# Editing a nanobody against a bacterial amidohydrolase

The target, a bacterial amidohydrolase or possibly one domain of it: MAQKPQFYPEEIERLRQAWQEMMQRRSEGIGSAWGDHYKLVAILRDCGVDAEFESSSQVENYVEHVITYGEAPDIY

The starting binder, a nanobody: DVQLVESGGGLVQPGGSLRLSCAASGRTLSNYAVGWFRQAPGKEREFVVAINSNGNTDDAVSLEGRFTISRDNAKNTVYLQINSLRPEDTAVYYCASGEETGTDGFWLLSPDDYWGQGTLVTVSS

Predicted starting complex, target first:
Amino acid sequence: MAQKPQFYPEEIERLRQAWQEMMQRRSEGIGSAWGDHYKLVAILRDCGVDAEFESSSQVENYVEHVITYGEAPDIY
Amino acid sequence: DVQLVESGGGLVQPGGSLRLSCAASGRTLSNYAVGWFRQAPGKEREFVVAINSNGNTDDAVSLEGRFTISRDNAKNTVYLQINSLRPEDTAVYYCASGEETGTDGFWLLSPDDYWGQGTLVTVSS
Repeated sequence: MAQKPQFYPEEIERLRQAWQEMMQRRSEGIGSAWGDHYKLVAILRDCGVDAEFESSSQVENYVEHVITYGEAPDIY
Repeated sequence: DVQLVESGGGLVQPGGSLRLSCAASGRTLSNYAVGWFRQAPGKEREFVVAINSNGNTDDAVSLEGRFTISRDNAKNTVYLQINSLRPEDTAVYYCASGEETGTDGFWLLSPDDYWGQGTLVTVSS
């Protein structure tokens, strides 16, 4: 199985910006659930993450952990 | 083998319309999520619109409803209707299909999803 990738500062910043844009759209009531989650997952794939996600919550938990701690979560 | 083949791209004038097609073989699209994505020169691929097996759709709000997805089950084909075309819509358009998640009914992207080769839409300025 693929090893969890290390995250570089620029990768974390890409995720943080996408996260902030998603949260801003939600606060305005105009978010697109599929579009916002697609963007988060696409950045993760670019970073070398090949984890399988079973829910939108798993995607968000994963990304929030990375932008907060700089590393992939053990459980998401 | 699952194959997705996009068609219908071309050169159009601003304000025009196009319909793109995504014909599938090896998979009955009505049982899966299908979505349209695009990648403009020098930009990241972005989500446009998707439809799930129940017929529910979701589209990127920034596109202001100009992009509509539909499905013809008899032809195993999904369409993208693009109206009021703008130069910034110039991109390669891809269709993709994958399994819906069992927990919230959304299509969450997976490395195992199938993607077409893309069809180019050019909107002249």

The site includes a target helix bearing Trp34, Tyr38, Val41 and Arg45, with loops around Ser32 and Glu54 nearby. The binder's CDR2 meets Ser32 and Trp34, its framework covers Tyr38, and its CDR3 reaches both the helix and the Glu54 loop. Numbering is sequential along each chain, not an antibody scheme.

Every structure and outcome here is computed, and none is measured.

## Round 1: D59K/D104W/L108R

Q: How does D59K/D104W/L108R change binding?

A: It leaves predicted binding about as it is. In CDR2, Lys59 keeps the hydrogen bond to target Ser32, which uses the binder's backbone. In CDR3, Trp104 still rests against target Ser55 but loses aspartate's hydrogen bonds to Ser56. Arg108 exchanges packing on target Phe53 and Val59 for a salt bridge with Glu52. Gains and losses may cancel, and the starting design remains the running best.

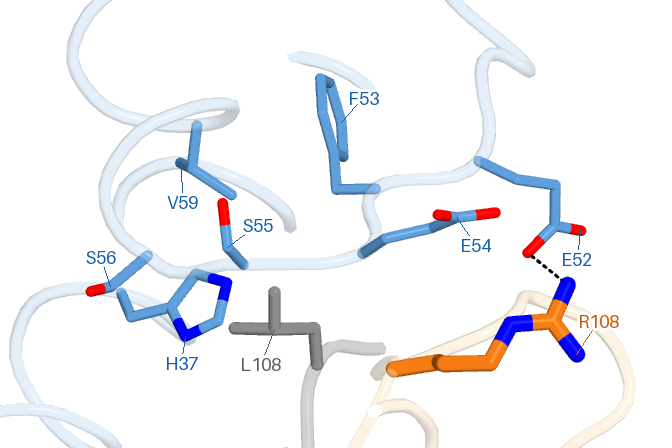
L108R is shown near target Glu52, Phe53 and Val59, with the old side chain gray, the new one orange and target residues blue. Dashes in these pictures mark polar contacts in a single prediction; the description keeps to bonds found in a majority of the models.

## Round 2: D58Y/L109F/S110G

Q: So if I introduce D58Y/L109F/S110G, does binding go down?

A: Yes, it is predicted to drop. Beforehand, CDR2's Asp58 hydrogen-bonds to target Ser32 and the backbone of Ala33 and Trp34. In CDR3, Leu109 lies against target Tyr38 and Val41, while Ser110 has no lasting contact. The variant cannot be placed reliably, so disruption by the bulkier rings is only a guess. The edits are dropped.

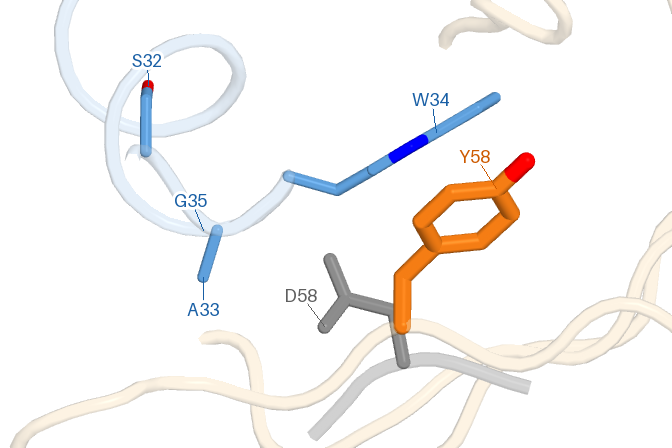
D58Y is shown beside target Ser32, Ala33 and Trp34.

## Round 3: D58Q/W107K/L108F

Q: Plainly, does D58Q/W107K/L108F help or harm binding?

A: It helps, in the prediction. Binder Gln58 keeps hydrogen bonds to target Ser32 and the Trp34 backbone. In CDR3, position 107 goes from grazing target Trp34 to grazing Phe53, and position 108 leaves target Phe53 and Val59 for Trp34. Binder Pro111 also settles onto the helix. Aromatic packing plausibly contributes, but no edit is isolated. All three enter the running best.

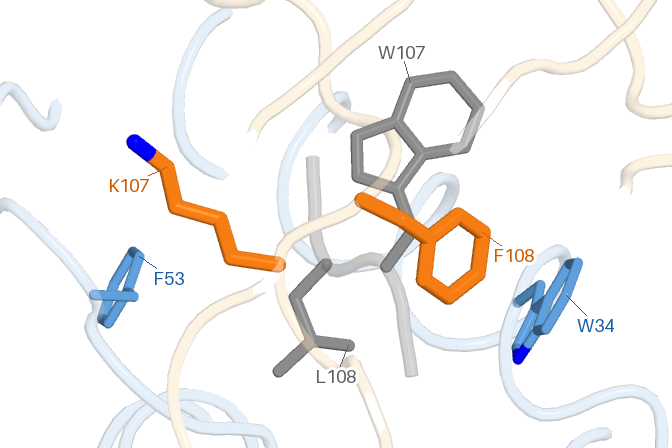
L108F and W107K appear with target Trp34 and Phe53, the old binder overlaid on the new pose.

## Round 4: I51P/Q58L/F108L

Q: Briefly, what does I51P/Q58L/F108L do to binding?

A: It erodes modelled binding, and no dependable pose emerges. Binder Leu58 lacks glutamine's hydrogen-bonding amide, and Leu108 removes the ring that met target Trp34. CDR2's Ile51 hardly reaches the target, but proline there could distort its strand. The round 3 design stays.

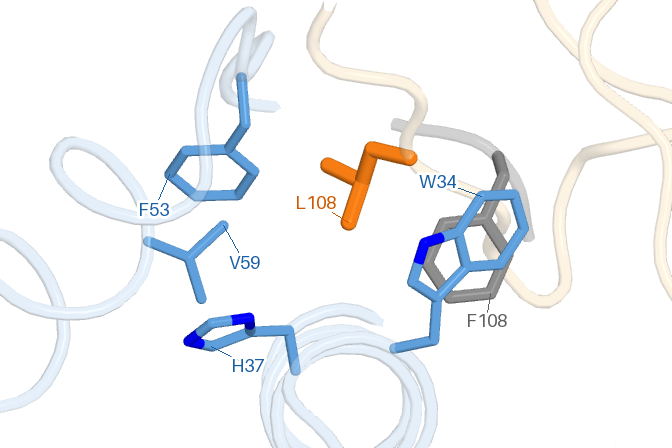
F108L is shown among target Trp34, His37, Phe53 and Val59.

## Round 5: G102L/F108M/P111Y

Q: If I make G102L/F108M/P111Y, does binding fall?

A: Yes, predicted binding falls sharply. In the running best's CDR3, Gly102 skims target Glu54, Phe108 meets target Trp34, and Pro111 sits on target Tyr38, Val41 and Ala42. Replacing both a glycine and a proline may reshape the loop, though the new contacts are too uncertain to read. Nothing is kept.

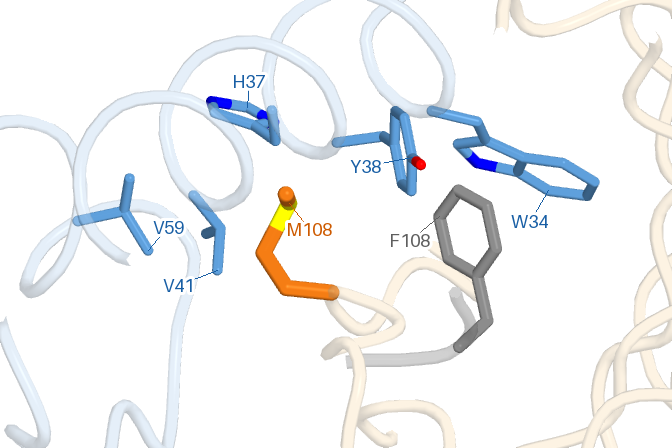
F108M appears near target Trp34, His37 and Tyr38, the variant overlaid on the earlier pose.

## Round 6: I51F/L109D/D112E

Q: Is I51F/L109D/D112E a help or a harm to binding?

A: A large harm, as computed. Binder Ile51 and Leu109 only brush target Trp34 and Tyr38 in the running best, while CDR3's Asp112 forms a salt bridge with target Arg45. The variant has no trustworthy pose. Asp109 may put charge too near a nonpolar surface, or the longer Glu112 may misplace the bridge. The edits are set aside.

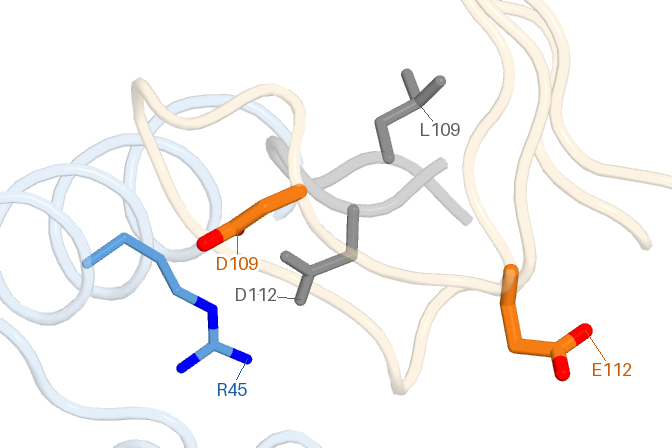
L109D and D112E appear with target Arg45, the variant overlaid on the earlier pose.

## Round 7: D104G

Q: In short, how does D104G change binding?

A: It boosts predicted binding. By now CDR3's Asp104 has no stable contact, and Gly104 only grazes target Trp34, but the pose shifts. Binder Arg45 hydrogen-bonds to target Tyr38, binder Phe47 returns to that ring, and binder Asp59 regains its backbone bond to target Ser32. Binder Pro111 leaves the helix. Glycine's flexibility may allow this reseating, and the edit joins the running best.

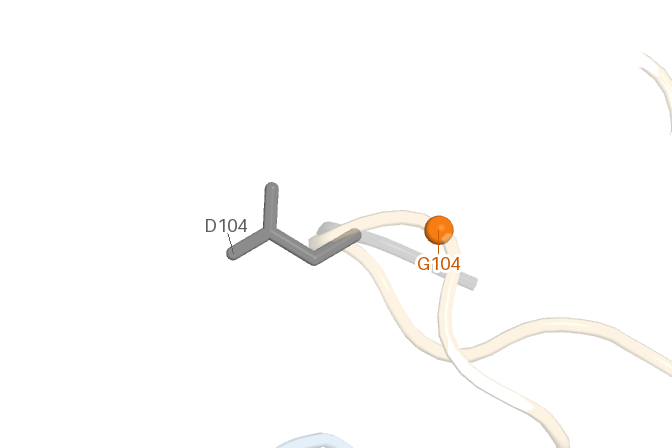
D104G is shown with the old binder overlaid on the new pose and no target residue near enough to draw.

## Round 8: K107F

Q: So with K107F, does binding go down?

A: Yes, modelled binding drops steeply. In the running best, CDR3's Lys107 forms a salt bridge with target Glu54. Phenylalanine cannot, and it meets target Trp34 instead. The pose shifts, undoing the contacts gained in round 7. The charge pair probably helps hold the loop in place, so lysine stays.

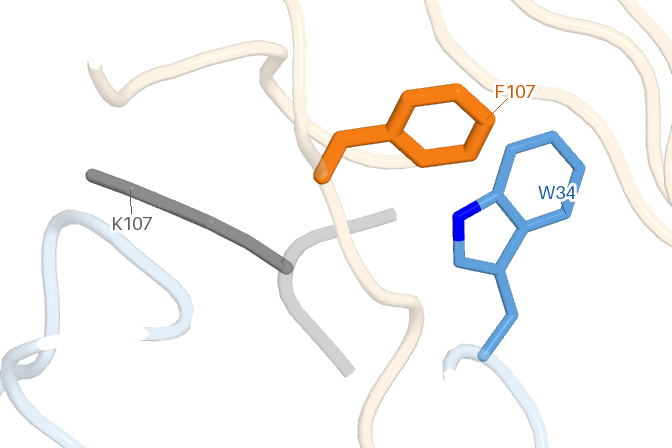
K107F appears beside target Trp34, the old binder overlaid on the new pose.

## Round 9: D59N/G104F/G105P

Q: Put plainly, does D59N/G104F/G105P help or harm?

A: It greatly harms predicted binding, leaving no credible pose. Binder Asp59 bonds to target Ser32 through its backbone, as asparagine could too. Binder Gly104 and Gly105 scarcely touch target Trp34, so added bulk or stiffness in CDR3 is a likelier cause than lost contact. The running best is unchanged.

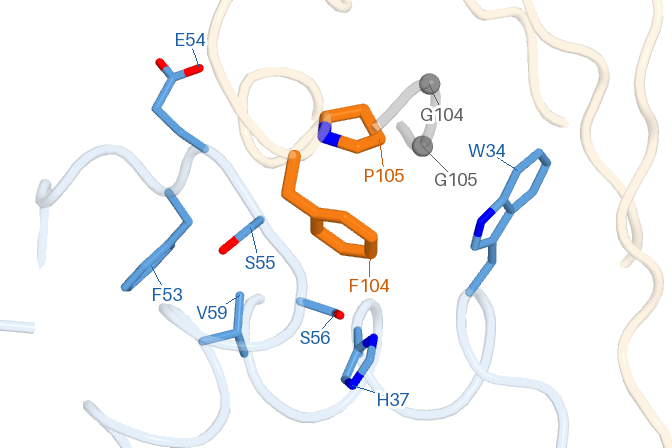
G104F and G105P appear near target Trp34, Phe53 and Glu54, the variant overlaid on the earlier pose.

## Round 10: G104R/F108N/S110T

Q: Can you sum up how G104R/F108N/S110T changes binding?

A: It erodes computed binding. Binder Phe108 spans target Trp34, His37, Tyr38 and Val41, whereas Asn108 reaches only His37, with a hydrogen bond. Binder Arg104 grazes target Glu54, and binder Thr110 gains contact with target Val41. The pose shifts, and binder Arg45 and Phe47 lose target Tyr38. A small polar side chain seems a poor substitute for the ring, though the edits are not separated. None is kept.

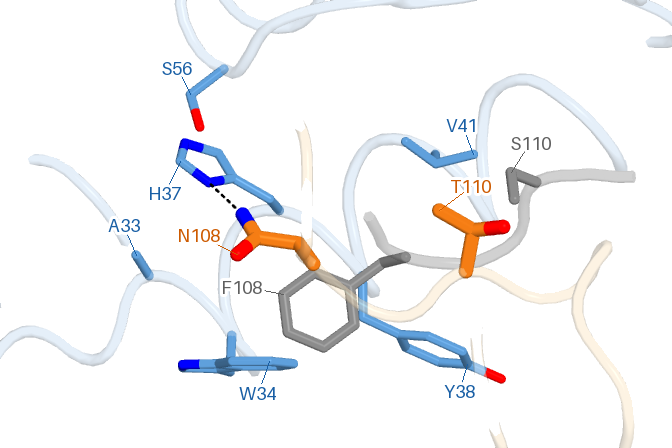
F108N and S110T appear with target Trp34, His37, Tyr38 and Val41, the old binder overlaid on the new pose.

## Round 11: Q58K

Q: If I introduce Q58K alone, does binding weaken?

A: Yes, it is predicted to weaken greatly. Binder Lys58 still lies against target Trp34, but glutamine's hydrogen bonds to target Ser32 and the Ala33 and Trp34 backbone vanish. Binder Arg45 also loses its bond to target Tyr38. The start of a helix exposes backbone NH groups, which likely explains why acceptors such as aspartate and glutamine suit this spot and lysine does not. Gln58 stays.

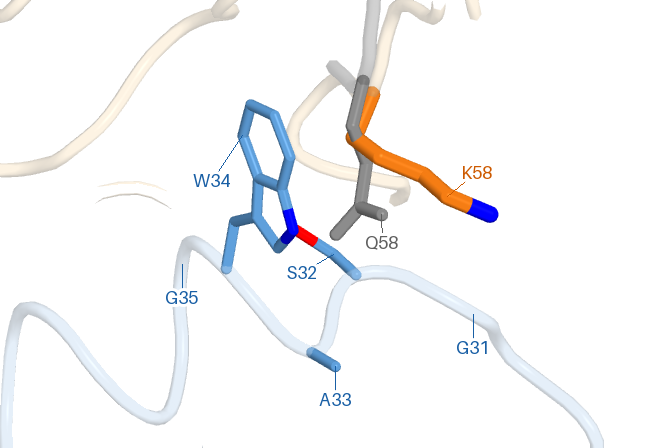
Q58K is shown beside the target stretch from Gly31 to Gly35.

## Round 12: N56M/K107Y/L109Y

Q: Does N56M/K107Y/L109Y help binding or harm it?

A: It does heavy harm in the prediction, and the variant's placement is uncertain. CDR2's Asn56 has little contact to lose. Binder Tyr107, however, cannot keep the salt bridge to target Glu54, and binder Tyr109 may be too large for leucine's seat among target Tyr38, Val41, Ala42 and Arg45. The edits are discarded.

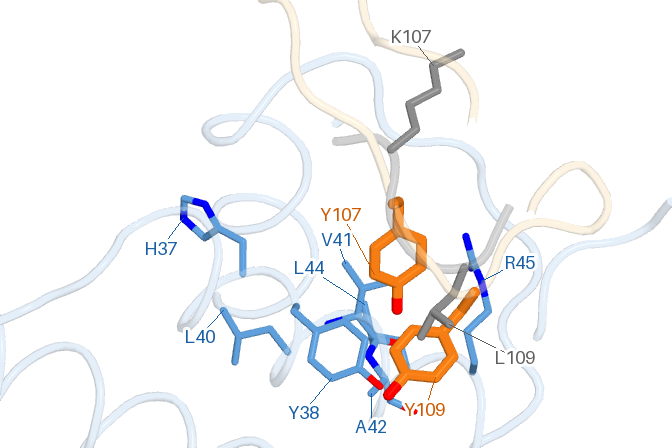
L109Y and K107Y appear with target Tyr38, Val41 and Arg45, the variant overlaid on the earlier pose.

## Round 13: G105P

Q: What, briefly, does G105P do by itself?

A: It severely erodes predicted binding, with no reliable pose. Binder Gly105 merely brushes target Trp34, so contacts do not explain this. CDR3 may need a backbone shape that proline forbids, which could also account for round 9. Glycine is retained.

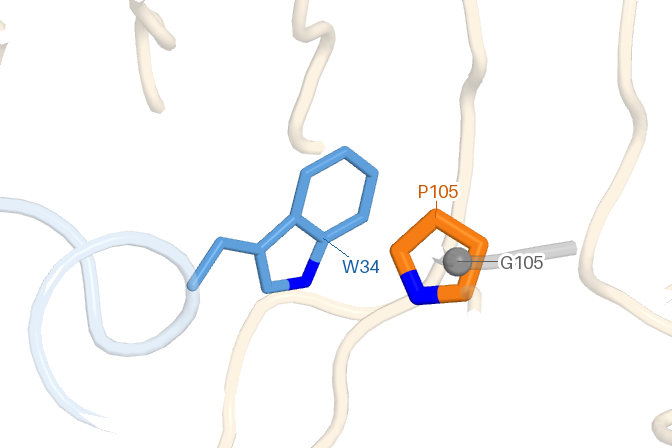
G105P is shown next to target Trp34.

## Round 14: Q58L/F108H/L109D

Q: And if I try Q58L/F108H/L109D, does binding go down?

A: Yes, modelled binding falls a long way. Binder Leu58 cannot make glutamine's hydrogen bonds, while His108 and Asp109 bring polarity where the binder had hydrophobic contact with the target helix. Without a convincing pose, any of these could be responsible. The round 7 design stands.

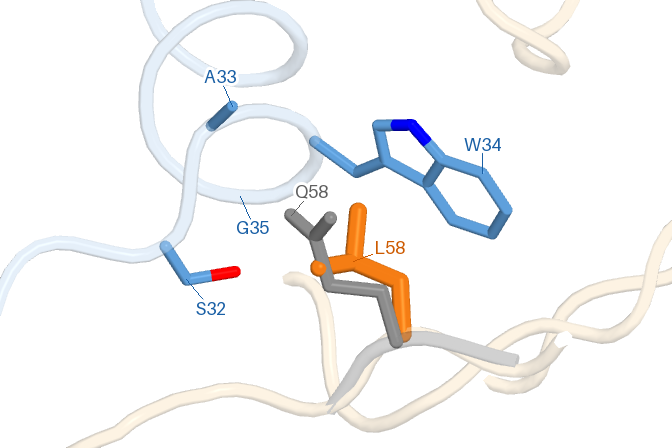
Q58L appears by target Ser32, Ala33 and Trp34, the variant overlaid on the earlier pose.

## Round 15: Q58M/T101S/F108W

Q: Simply put, does Q58M/T101S/F108W help or harm?

A: It harms expected binding badly, and the new contacts cannot be trusted. On the binder, Met58 lacks the amide, Ser101 trims a CDR3 side chain resting on target Glu54 and Ser55, and Trp108 may overfill phenylalanine's space. None is carried forward.

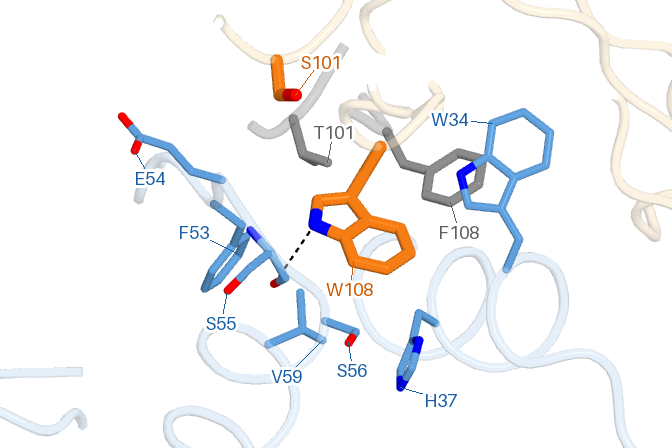
F108W and T101S are shown with target Trp34, His37, Glu54 and Ser55.

## Round 16: A50G/N56A/F106P

Q: How does A50G/N56A/F106P affect binding?

A: It boosts predicted binding. CDR3's Phe106 has no steady contact in the running best, whereas Pro106 nestles against target Trp34. In CDR2, Gly50 loosens alanine's contact with that ring, and position 56 still only grazes it. Binder Ser110 gains a hydrogen bond to target Glu52. Proline may steady a useful loop shape, but the credit belongs to the set, which is kept.

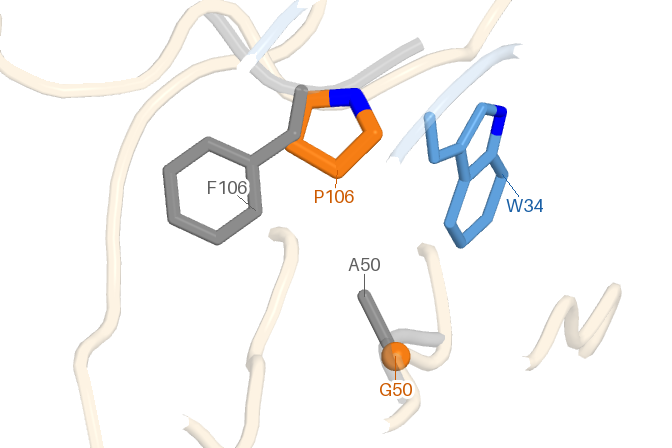
F106P and A50G are shown around target Trp34.

## What this target wants

The best design overall carries A50G/N56A/D58Q/D104G/F106P/W107K/L108F: DVQLVESGGGLVQPGGSLRLSCAASGRTLSNYAVGWFRQAPGKEREFVVGINSNGATQDAVSLEGRFTISRDNAKNTVYLQINSLRPEDTAVYYCASGEETGTGGPKFLSPDDYWGQGTLVTVSS

It is predicted to bind far better than the start, with moderate confidence in the modelled interface.

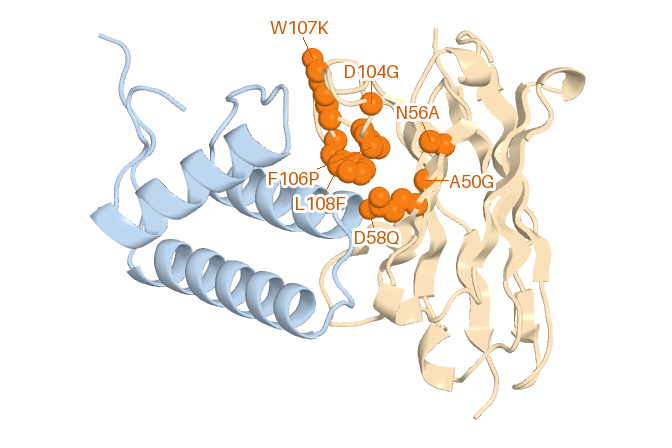
The final complex has the target pale blue, the binder pale orange and side chains that differ from the start as orange spheres.

The predictions favor a binder that covers target Trp34 and Tyr38 with nonpolar side chains, here framework Phe37 and Phe47 and CDR3 Pro106, Phe108 and Leu109. Around that core, they favor a hydrogen-bond acceptor at binder position 58, facing target Ser32 and the adjoining backbone, and lysine at 107, facing target Glu54. Framework Glu44 and Arg45 add polar links to target Arg14 and Tyr38, respectively. Loop shape appears to matter too, with glycine favored at binder positions 104 and 105.

The clearest things to avoid in the binder, each tested alone, are lysine at 58, proline at 105 and phenylalanine at 107. Hydrophobic residues at 58 and replacements for Phe108 or Leu109 also fare poorly in the predictions, though always in the company of other edits.